# Fitting a nanobody to a MerR-type domain

The surface this nanobody covers is mostly helical, with an exposed phenylalanine and a few aliphatic side chains set among charged and polar ones. It belongs to a bacterial HTH merR-type domain-containing protein.

Target sequence: MRIGELAQTCSVSRDTLRFYEERGLIRSSRSANGYRNYPVETVQLVLLIKTAQKLGFSLGEISQNVAELWQAADPEALVTRFIQDKLALVETRIDALVELRQALRQRLQDRCPLTLKGVPA

Starting nanobody: DVQLVESGGGLVQPGGSLRLSCAYSGSISGIKAMDWYRQAPGKERELVAGIDIGGISEADSTNYADSVKGRFTISRDSAKNTVYLQMNSLKPEDTAVYYCNAYLQRDYNLRSYWGQGTQVTVSS

Here is the predicted structure of the unmutated complex.
């Protein structure tokens, strides 16, 4: 299928598809007229990549798992595990940021801005 | 919209170095990737180097065309809204117009923005 048909089918921009191709996430071949052609199987992959990027997965995370995903006997179970792992990592980062916020607030409370006793009464 | 302004091009001898800069401005929230492309006379535009902006859980990642690996380095200074291409050990075949490109995510799609390009000429 051509890039315009793929873009319409997946509801993505042509720039999205060009970016995916430049990063090796999808592949095309050239027709005799010089147009890009994509295997019809590309639709599934584009929809998965689009969803993963919207959920905050980096292209590095997506690329690492694409080959495994294509070989999986149960792709939905594998995607669920990827989401669970990402959520656990995000929750760890949230906990660290909460601790940092508390530490910063405590340092502000420990400062004594009213100890400007260099001004004699 | 996003505006991209390249600078740092010029004439350099083989074996020399240049650093290209791409300053980006405008509605820059949601930029997911910044790339350098080049186009030599009579050739198609090709990717030279790219930087994918990391999310919460990972650092930025970089990629390079095979022809420039080990010689070129892409980097980003987010405080200055600038992406750099350090080009070392330049060869005559590196002569091209170099373009900065940004991919910005809005809604559920990427949109590409391009600079006007900067000429790099490698010749004795």
């Amino acid at each position: 299928m051509r890039i315009g048909e793929l873009a319409q089918t997946c509801s993505v921009s042509r720039d999205t598809l060009r970016f995916y191709e430049e990063r090796g996430l999808i592949r095309s071949s050239r027709s005799a007229n010089g147009y890009r052609n994509y295997p019809v199987e590309t639709v599934q992959l584009v929809l998965l990549i689009k969803t993963a990027q919207k959920l905050g997965f980096s292209l590095g995370e997506i690329s690492q798992n694409v080959a495994e995903l294509w070989q999986a006997a149960d792709p939905e179970a594998l995607v669920t595990r990827f989401i669970q792992d990402k959520l656990a990592l995000v929750e760890t980062r949230i906990d660290a940021l909460v601790e940092l916020r508390q530490a910063l607030r405590q340092r502000l409370q420990d400062r004594c801005p009213l100890t400007l006793k260099g001004v004699p009464a | 919209d996003v505006q991209l302004v390249e600078s740092g091009g010029g004439l350099v001898q083989p074996g020399g170095s240049l650093r290209l800069s791409c300053a980006y401005s405008g509605s820059i929230s949601g930029i997911k990737a910044m790339d350098w492309y080049r186009q030599a006379p009579g050739k198609e535009r090709e990717l030279v180097a790219g930087i994918d902006i990391g999310g919460i859980s990972e650092a930025d990642s970089t990629n390079y065309a095979d022809s420039v690996k080990g010689r070129f380095t892409i980097s980003r200074d987010s405080a200055k809204n600038t992406v750099y291409l350090q080009m070392n050990s330049l060869k005559p075949e590196d002569t091209a117009v170099y373009y900065c490109n940004a991919y910005l995510q809005r809604d559920y799609n990427l949109r590409s923005y391009w600079g006007q390009g900067t000429q790099v000429t490698v010749s004795s």

Residues are numbered sequentially along each chain, without an antibody numbering scheme. All structures and outcomes here are computed, and none has been confirmed by experiment.

At the start, binder A33, Y103 and L110 gather around target F19, while binder D35 and D52 form salt bridges with target R23. CDR2 reaches target E61, L89 and R93, and CDR3 runs along target V12 to T16. Each variant is built on and compared with the best design so far, called the template. Substitutions are always in the binder.

## The CDR2 tip and the CDR3 tyrosines

What happens when G50P, S57R, Y103H and Y108H are made together? The variant ranks worse. Binder R57 gives up packing on target L89 and sits near target R93, where like charges may repel. H108 leaves target K54 to pack on K50 and hydrogen-bond to the S11 backbone, while P50 and H103 keep their predecessors' contacts. CDR3 also loses backbone hydrogen bonds to target S13 and D15, so several causes are plausible.

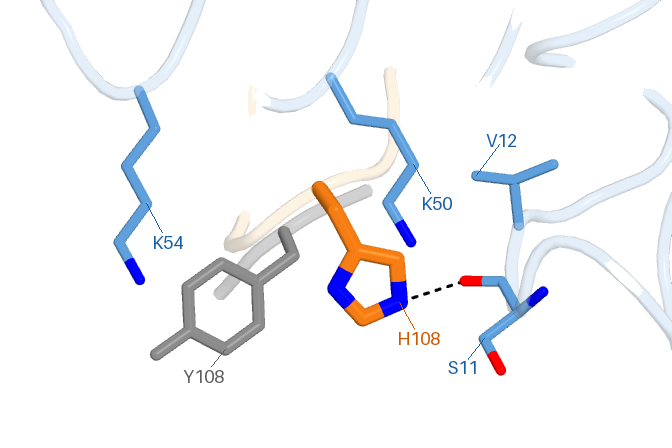
Y108H is shown with the old side chain in gray, the new one in orange, and target S11, V12, K50 and K54 in blue. The close-ups each come from a single predicted structure, whose polar contacts are dashed; only those that persist from model to model count as bonds in the text.

How does the combination S57A, E58K and Y103Q fare? Predicted affinity decreases sharply. In the template, binder E58 hydrogen-bonds to target S58 and lies near the like charge of target E61, so lysine might seem a natural partner. Yet the model cannot place this variant reliably, leaving no new contacts to explain the drop.

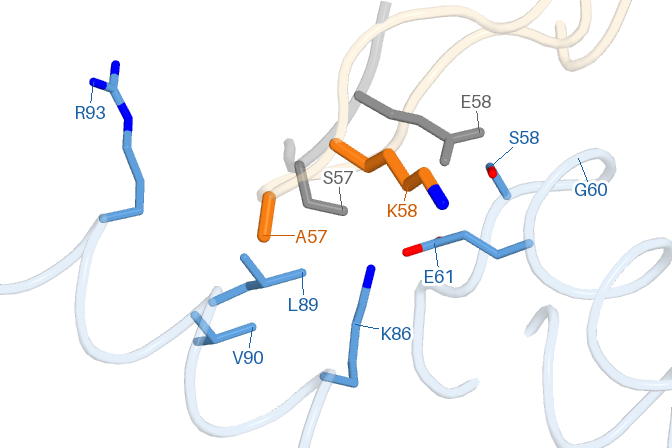
E58K and S57A are shown with target S58, G60, E61, K86, L89 and R93.

What does I56L do alone? The ranking is essentially unchanged, and the starting design remains the template. Isoleucine packs against target R93, whereas leucine holds it through a backbone hydrogen bond. The two arrangements appear to be worth about the same.

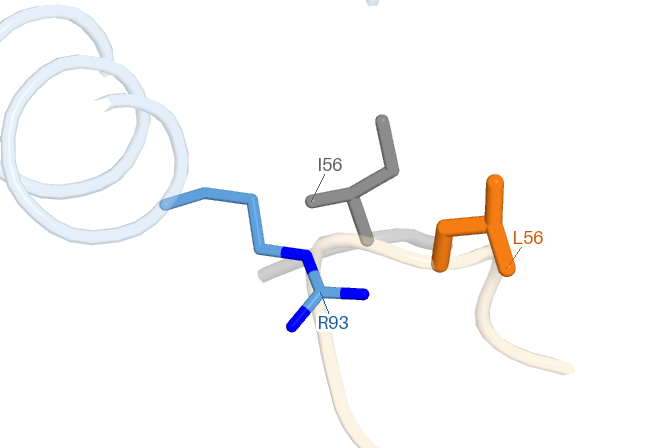
I56L is shown beside target R93.

What follows from I56F, E58S, Y103N and N109H? The modelled interface deteriorates. Locally much looks attractive: F56 lies against target R93 and L97, binder S58 hydrogen-bonds to target E61, and H109 adds packing on target S13. However, binder S112 loses its hold on target D15, and N103 meets target F19 without an aromatic ring. These losses may outweigh the gains.

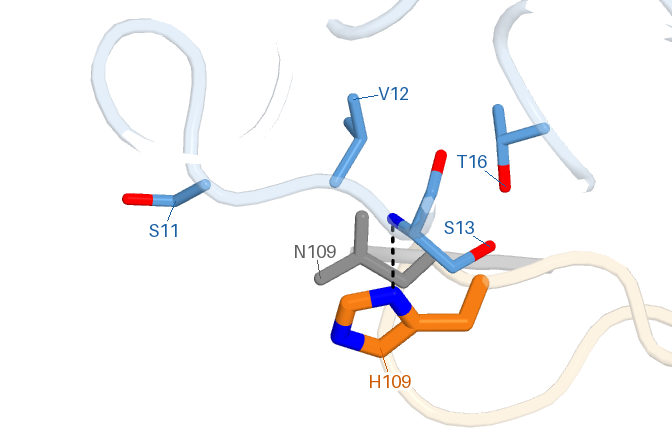
N109H is shown with target S11, V12, S13 and T16.

## Around target F19 and R23

How does the template respond to D52Y, E58K, L110I and S112N? By the model, it becomes far less likely to bind. No dependable complex emerges, so only the old contacts offer clues. Tyrosine cannot reproduce the salt bridge from D52 to target R23, and the CDR3 substitutions alter residues whose backbone is bonded to target S13, D15 and T16.

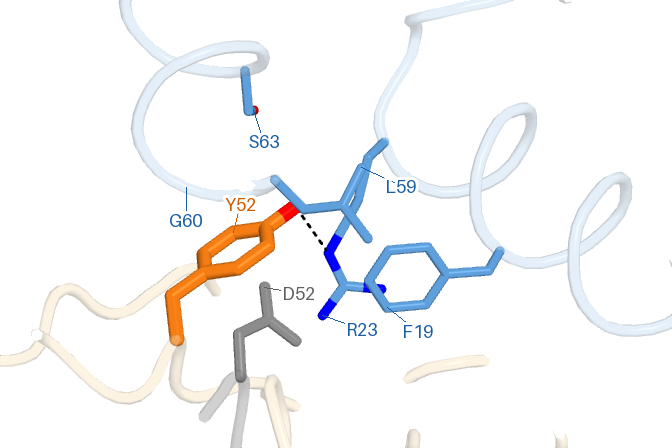
D52Y is shown with target F19, R23, L59, G60 and S63.

What if CDR3 takes Y103Q, L110W, R111N and S112N? This set is computed to be strongly unfavorable, and its position on the target is uncertain. Binder Y103 and L110 both rested against target F19. Removing one ring while adding a bulky tryptophan could spoil that fit, although the other two substitutions may contribute.

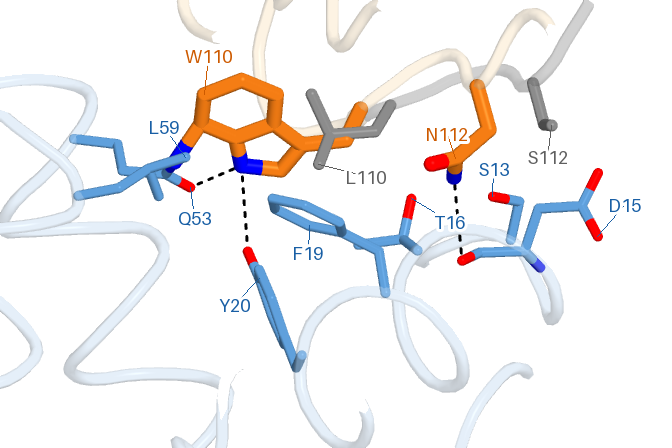
L110W and S112N are shown with target S13, D15, T16, F19, Y20, Q53 and L59.

What is the effect of D52I, S57T and E58S in CDR2? Predicted affinity increases, and this variant becomes the template. I52 gives up the salt bridge to target R23 but packs against target F19, R23, L59 and G60, suggesting that this spot suits a hydrophobic side chain. T57 keeps the contact with target L89, reaches V90 and hydrogen-bonds to K86, as befits a residue with both a methyl and a hydroxyl. Binder S58 loses the hydrogen bond to target S58 but still touches target E61, now without a like charge. The credit cannot be divided among the three.

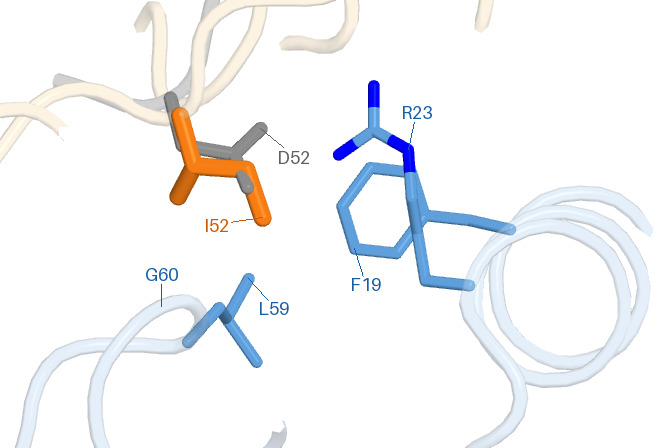
D52I is shown with target F19, R23, L59 and G60.

Where do D35H, T57S and R111L lead? The variant ranks far worse, with no trustworthy placement. D35 supplied the remaining salt bridge to target R23, which a mostly neutral histidine would probably lose. Serine also lacks the threonine methyl that may help against target L89 and V90, while R111 only grazed target D15.

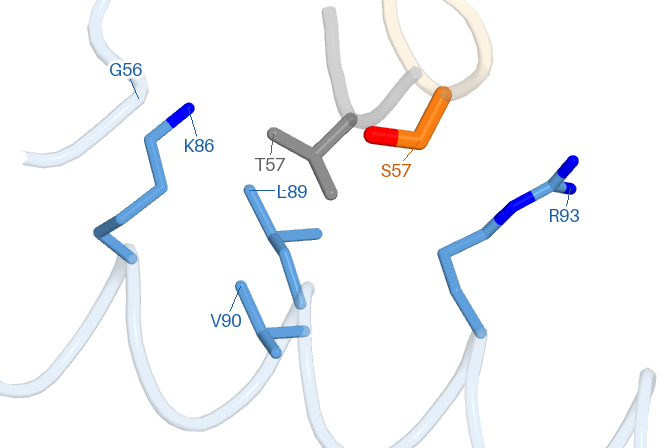
T57S is shown with the variant laid onto the template's pose, near target G56, K86, L89, V90 and R93.

## The polar edges near target T16, K86 and Q53

What does the single substitution N109S bring? The modelled interface improves, and S109 is carried forward. Like asparagine, serine packs against target V12 and hydrogen-bonds to the S13 backbone, but it adds a hydrogen bond to target T16. Its short side chain probably puts a hydroxyl at a suitable distance from this polar stretch.

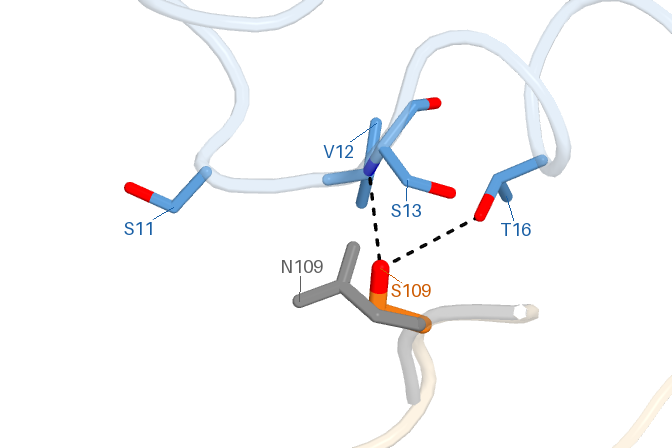
N109S is shown with target S11, V12, S13 and T16.

How do I28V, T57L and S112A compare with the new template? Predicted affinity holds about level, so none is adopted here. L57 loses the hydrogen bond to target K86 and only brushes L89 and V90, while binder I56 gains a backbone hydrogen bond to target R93, perhaps in compensation. A112 keeps the packing and backbone bond to target D15, which need no serine hydroxyl. Position 28 has no lasting target contact in either form.

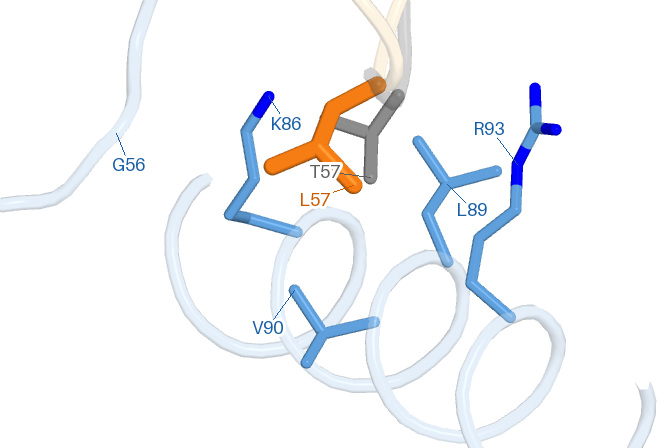
T57L is shown with target G56, K86, L89, V90 and R93.

What about M34V, L104R and Q105E together with S112A? The variant ranks better and becomes the template. Positions 34 and 104 make no stable contact before or after, E105 hydrogen-bonds to target Q53 as Q105 did, and A112 keeps its hold on target D15. Binder T57 gains a backbone hydrogen bond to target K86, but contacts at the substituted positions do not explain the gain.

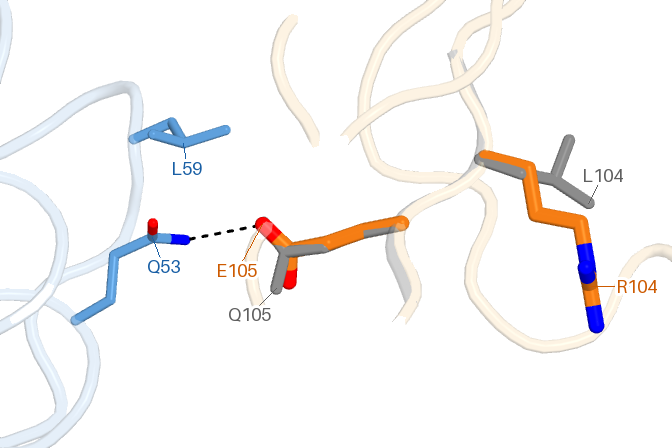
Q105E and L104R are shown with target Q53 and L59.

## The central patch and the helix bearing target K50 to K54

What results from I52V, Y103R, Y108T and A112I? The design is much less likely to bind, by the model, which finds no convincing arrangement for it. In the template, binder Y108 lies along target K50, Q53 and K54, a span that threonine probably cannot cover. The substitutions at 52 and 103 also alter partners of target F19, so the cause stays open.

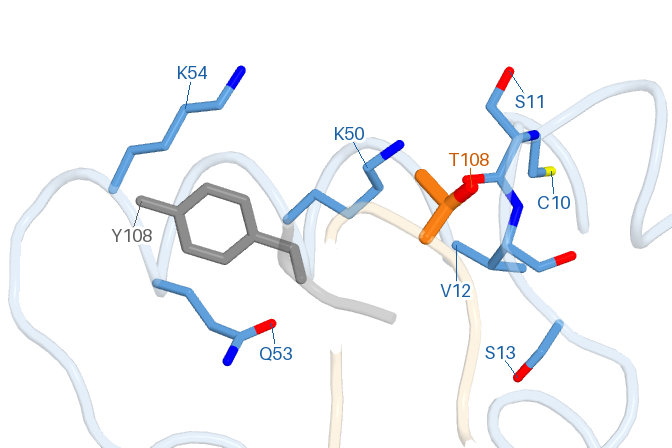
Y108T is shown with the variant laid onto the template's pose, near target C10 to S13, K50, Q53 and K54.

What does I51P do by itself? Predicted affinity decreases steeply, and the model no longer settles on a complex. Binder I51 has no steady contact with the target, so the effect is probably indirect. Proline restricts the backbone and lacks an amide hydrogen, which could distort the strand that presents I52.

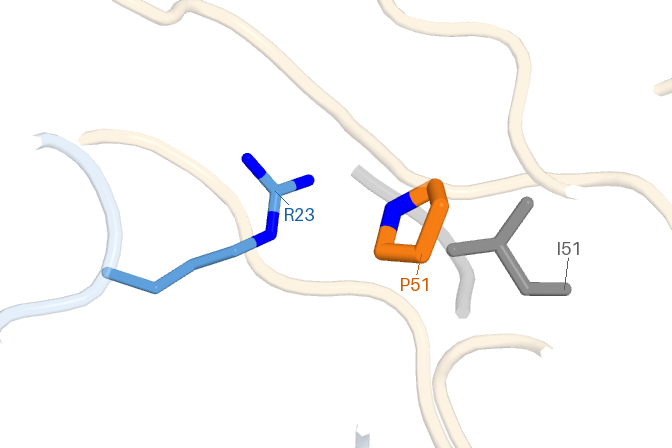
I51P is shown with target R23.

How do I56L, Y103Q and Y108G play out? The modelled interface deteriorates greatly. G108 loses the tyrosine's packing on target K50, Q53 and K54. Nearby, binder S109 loses hydrogen bonds to target S13 and T16, and binder L110 leaves target L59. Q103 still touches target F19, and L56 keeps the backbone bond to target R93 without the packing. Since I56L alone made little difference earlier, the tyrosine replacements are the likelier cause.

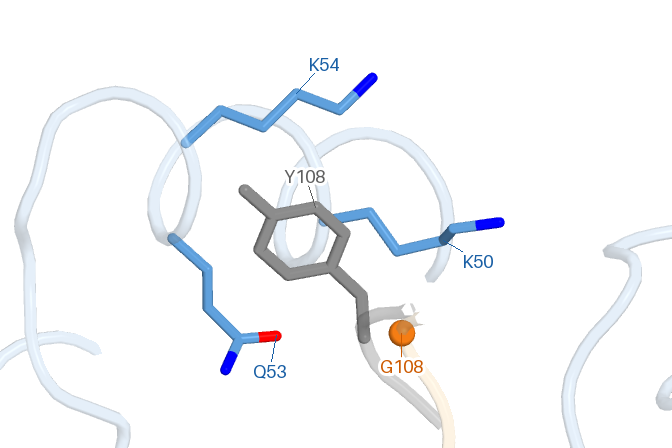
Y108G is shown with target K50, Q53 and K54.

What comes of D35K, Y103V, R111N and A112K? The set is computed to be highly unfavorable, and its bound geometry is unresolved. D35K puts a positive charge where an acid paired with target R23, so repulsion is plausible, and Y103V removes a ring from beside target F19. Any attraction between K112 and target D15 is apparently not enough to offset the rest.

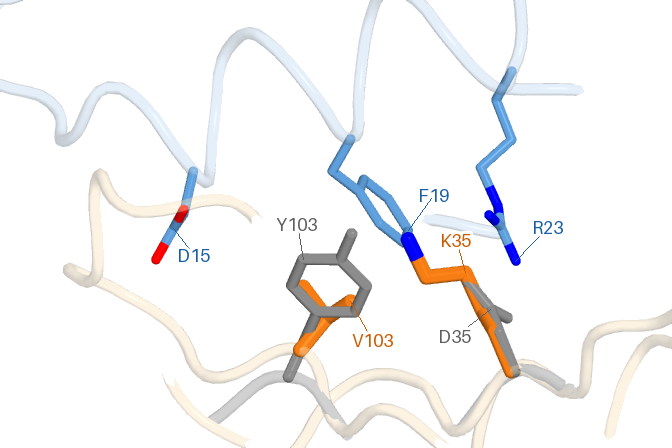
Y103V and D35K are shown with the variant laid onto the template's pose, near target D15, F19 and R23.

## The whole interface

The best design carries M34V, D52I, S57T, E58S, L104R, Q105E, N109S and S112A. It ranks far better than the start, and its interface is predicted with moderate confidence.

Final nanobody: DVQLVESGGGLVQPGGSLRLSCAYSGSISGIKAVDWYRQAPGKERELVAGIIIGGITSADSTNYADSVKGRFTISRDSAKNTVYLQMNSLKPEDTAVYYCNAYRERDYSLRAYWGQGTQVTVSS

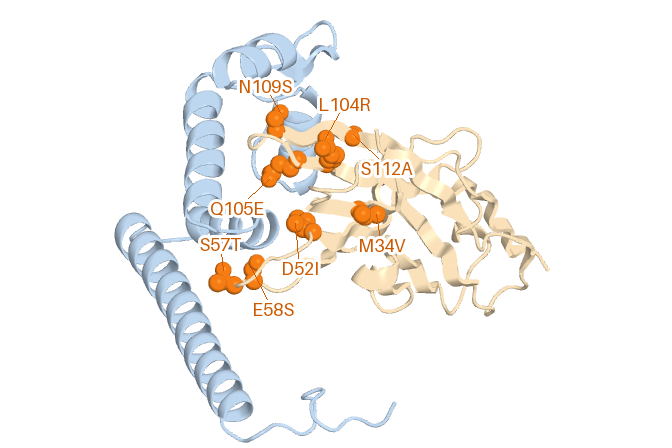
The final complex is shown with the target in pale blue, the binder in pale orange, and side chains that differ from the start as orange spheres.

The predictions favor a hydrophobic cluster around target F19, built from binder A33, I52, Y103 and L110, with an acid at binder position 35 to pair with target R23. In CDR3 they favor a broad aromatic side chain at 108, a backbone at 110 and 112 that can hydrogen-bond to target S13, D15 and T16, and a small hydroxyl at 109, the only gain traced to a single substitution. Serine or alanine serves at 112. At the CDR2 tip, they favor threonine at 57 together with neutral serine at 58, and accept isoleucine or leucine at 56.

The clearest thing to avoid is proline at binder position 51. Every variant that replaces binder D35, Y103, Y108, L110 or R111, or puts a positive charge at 57 or 58, also ranks worse, though each of these changes comes with other substitutions and its individual cost is unknown.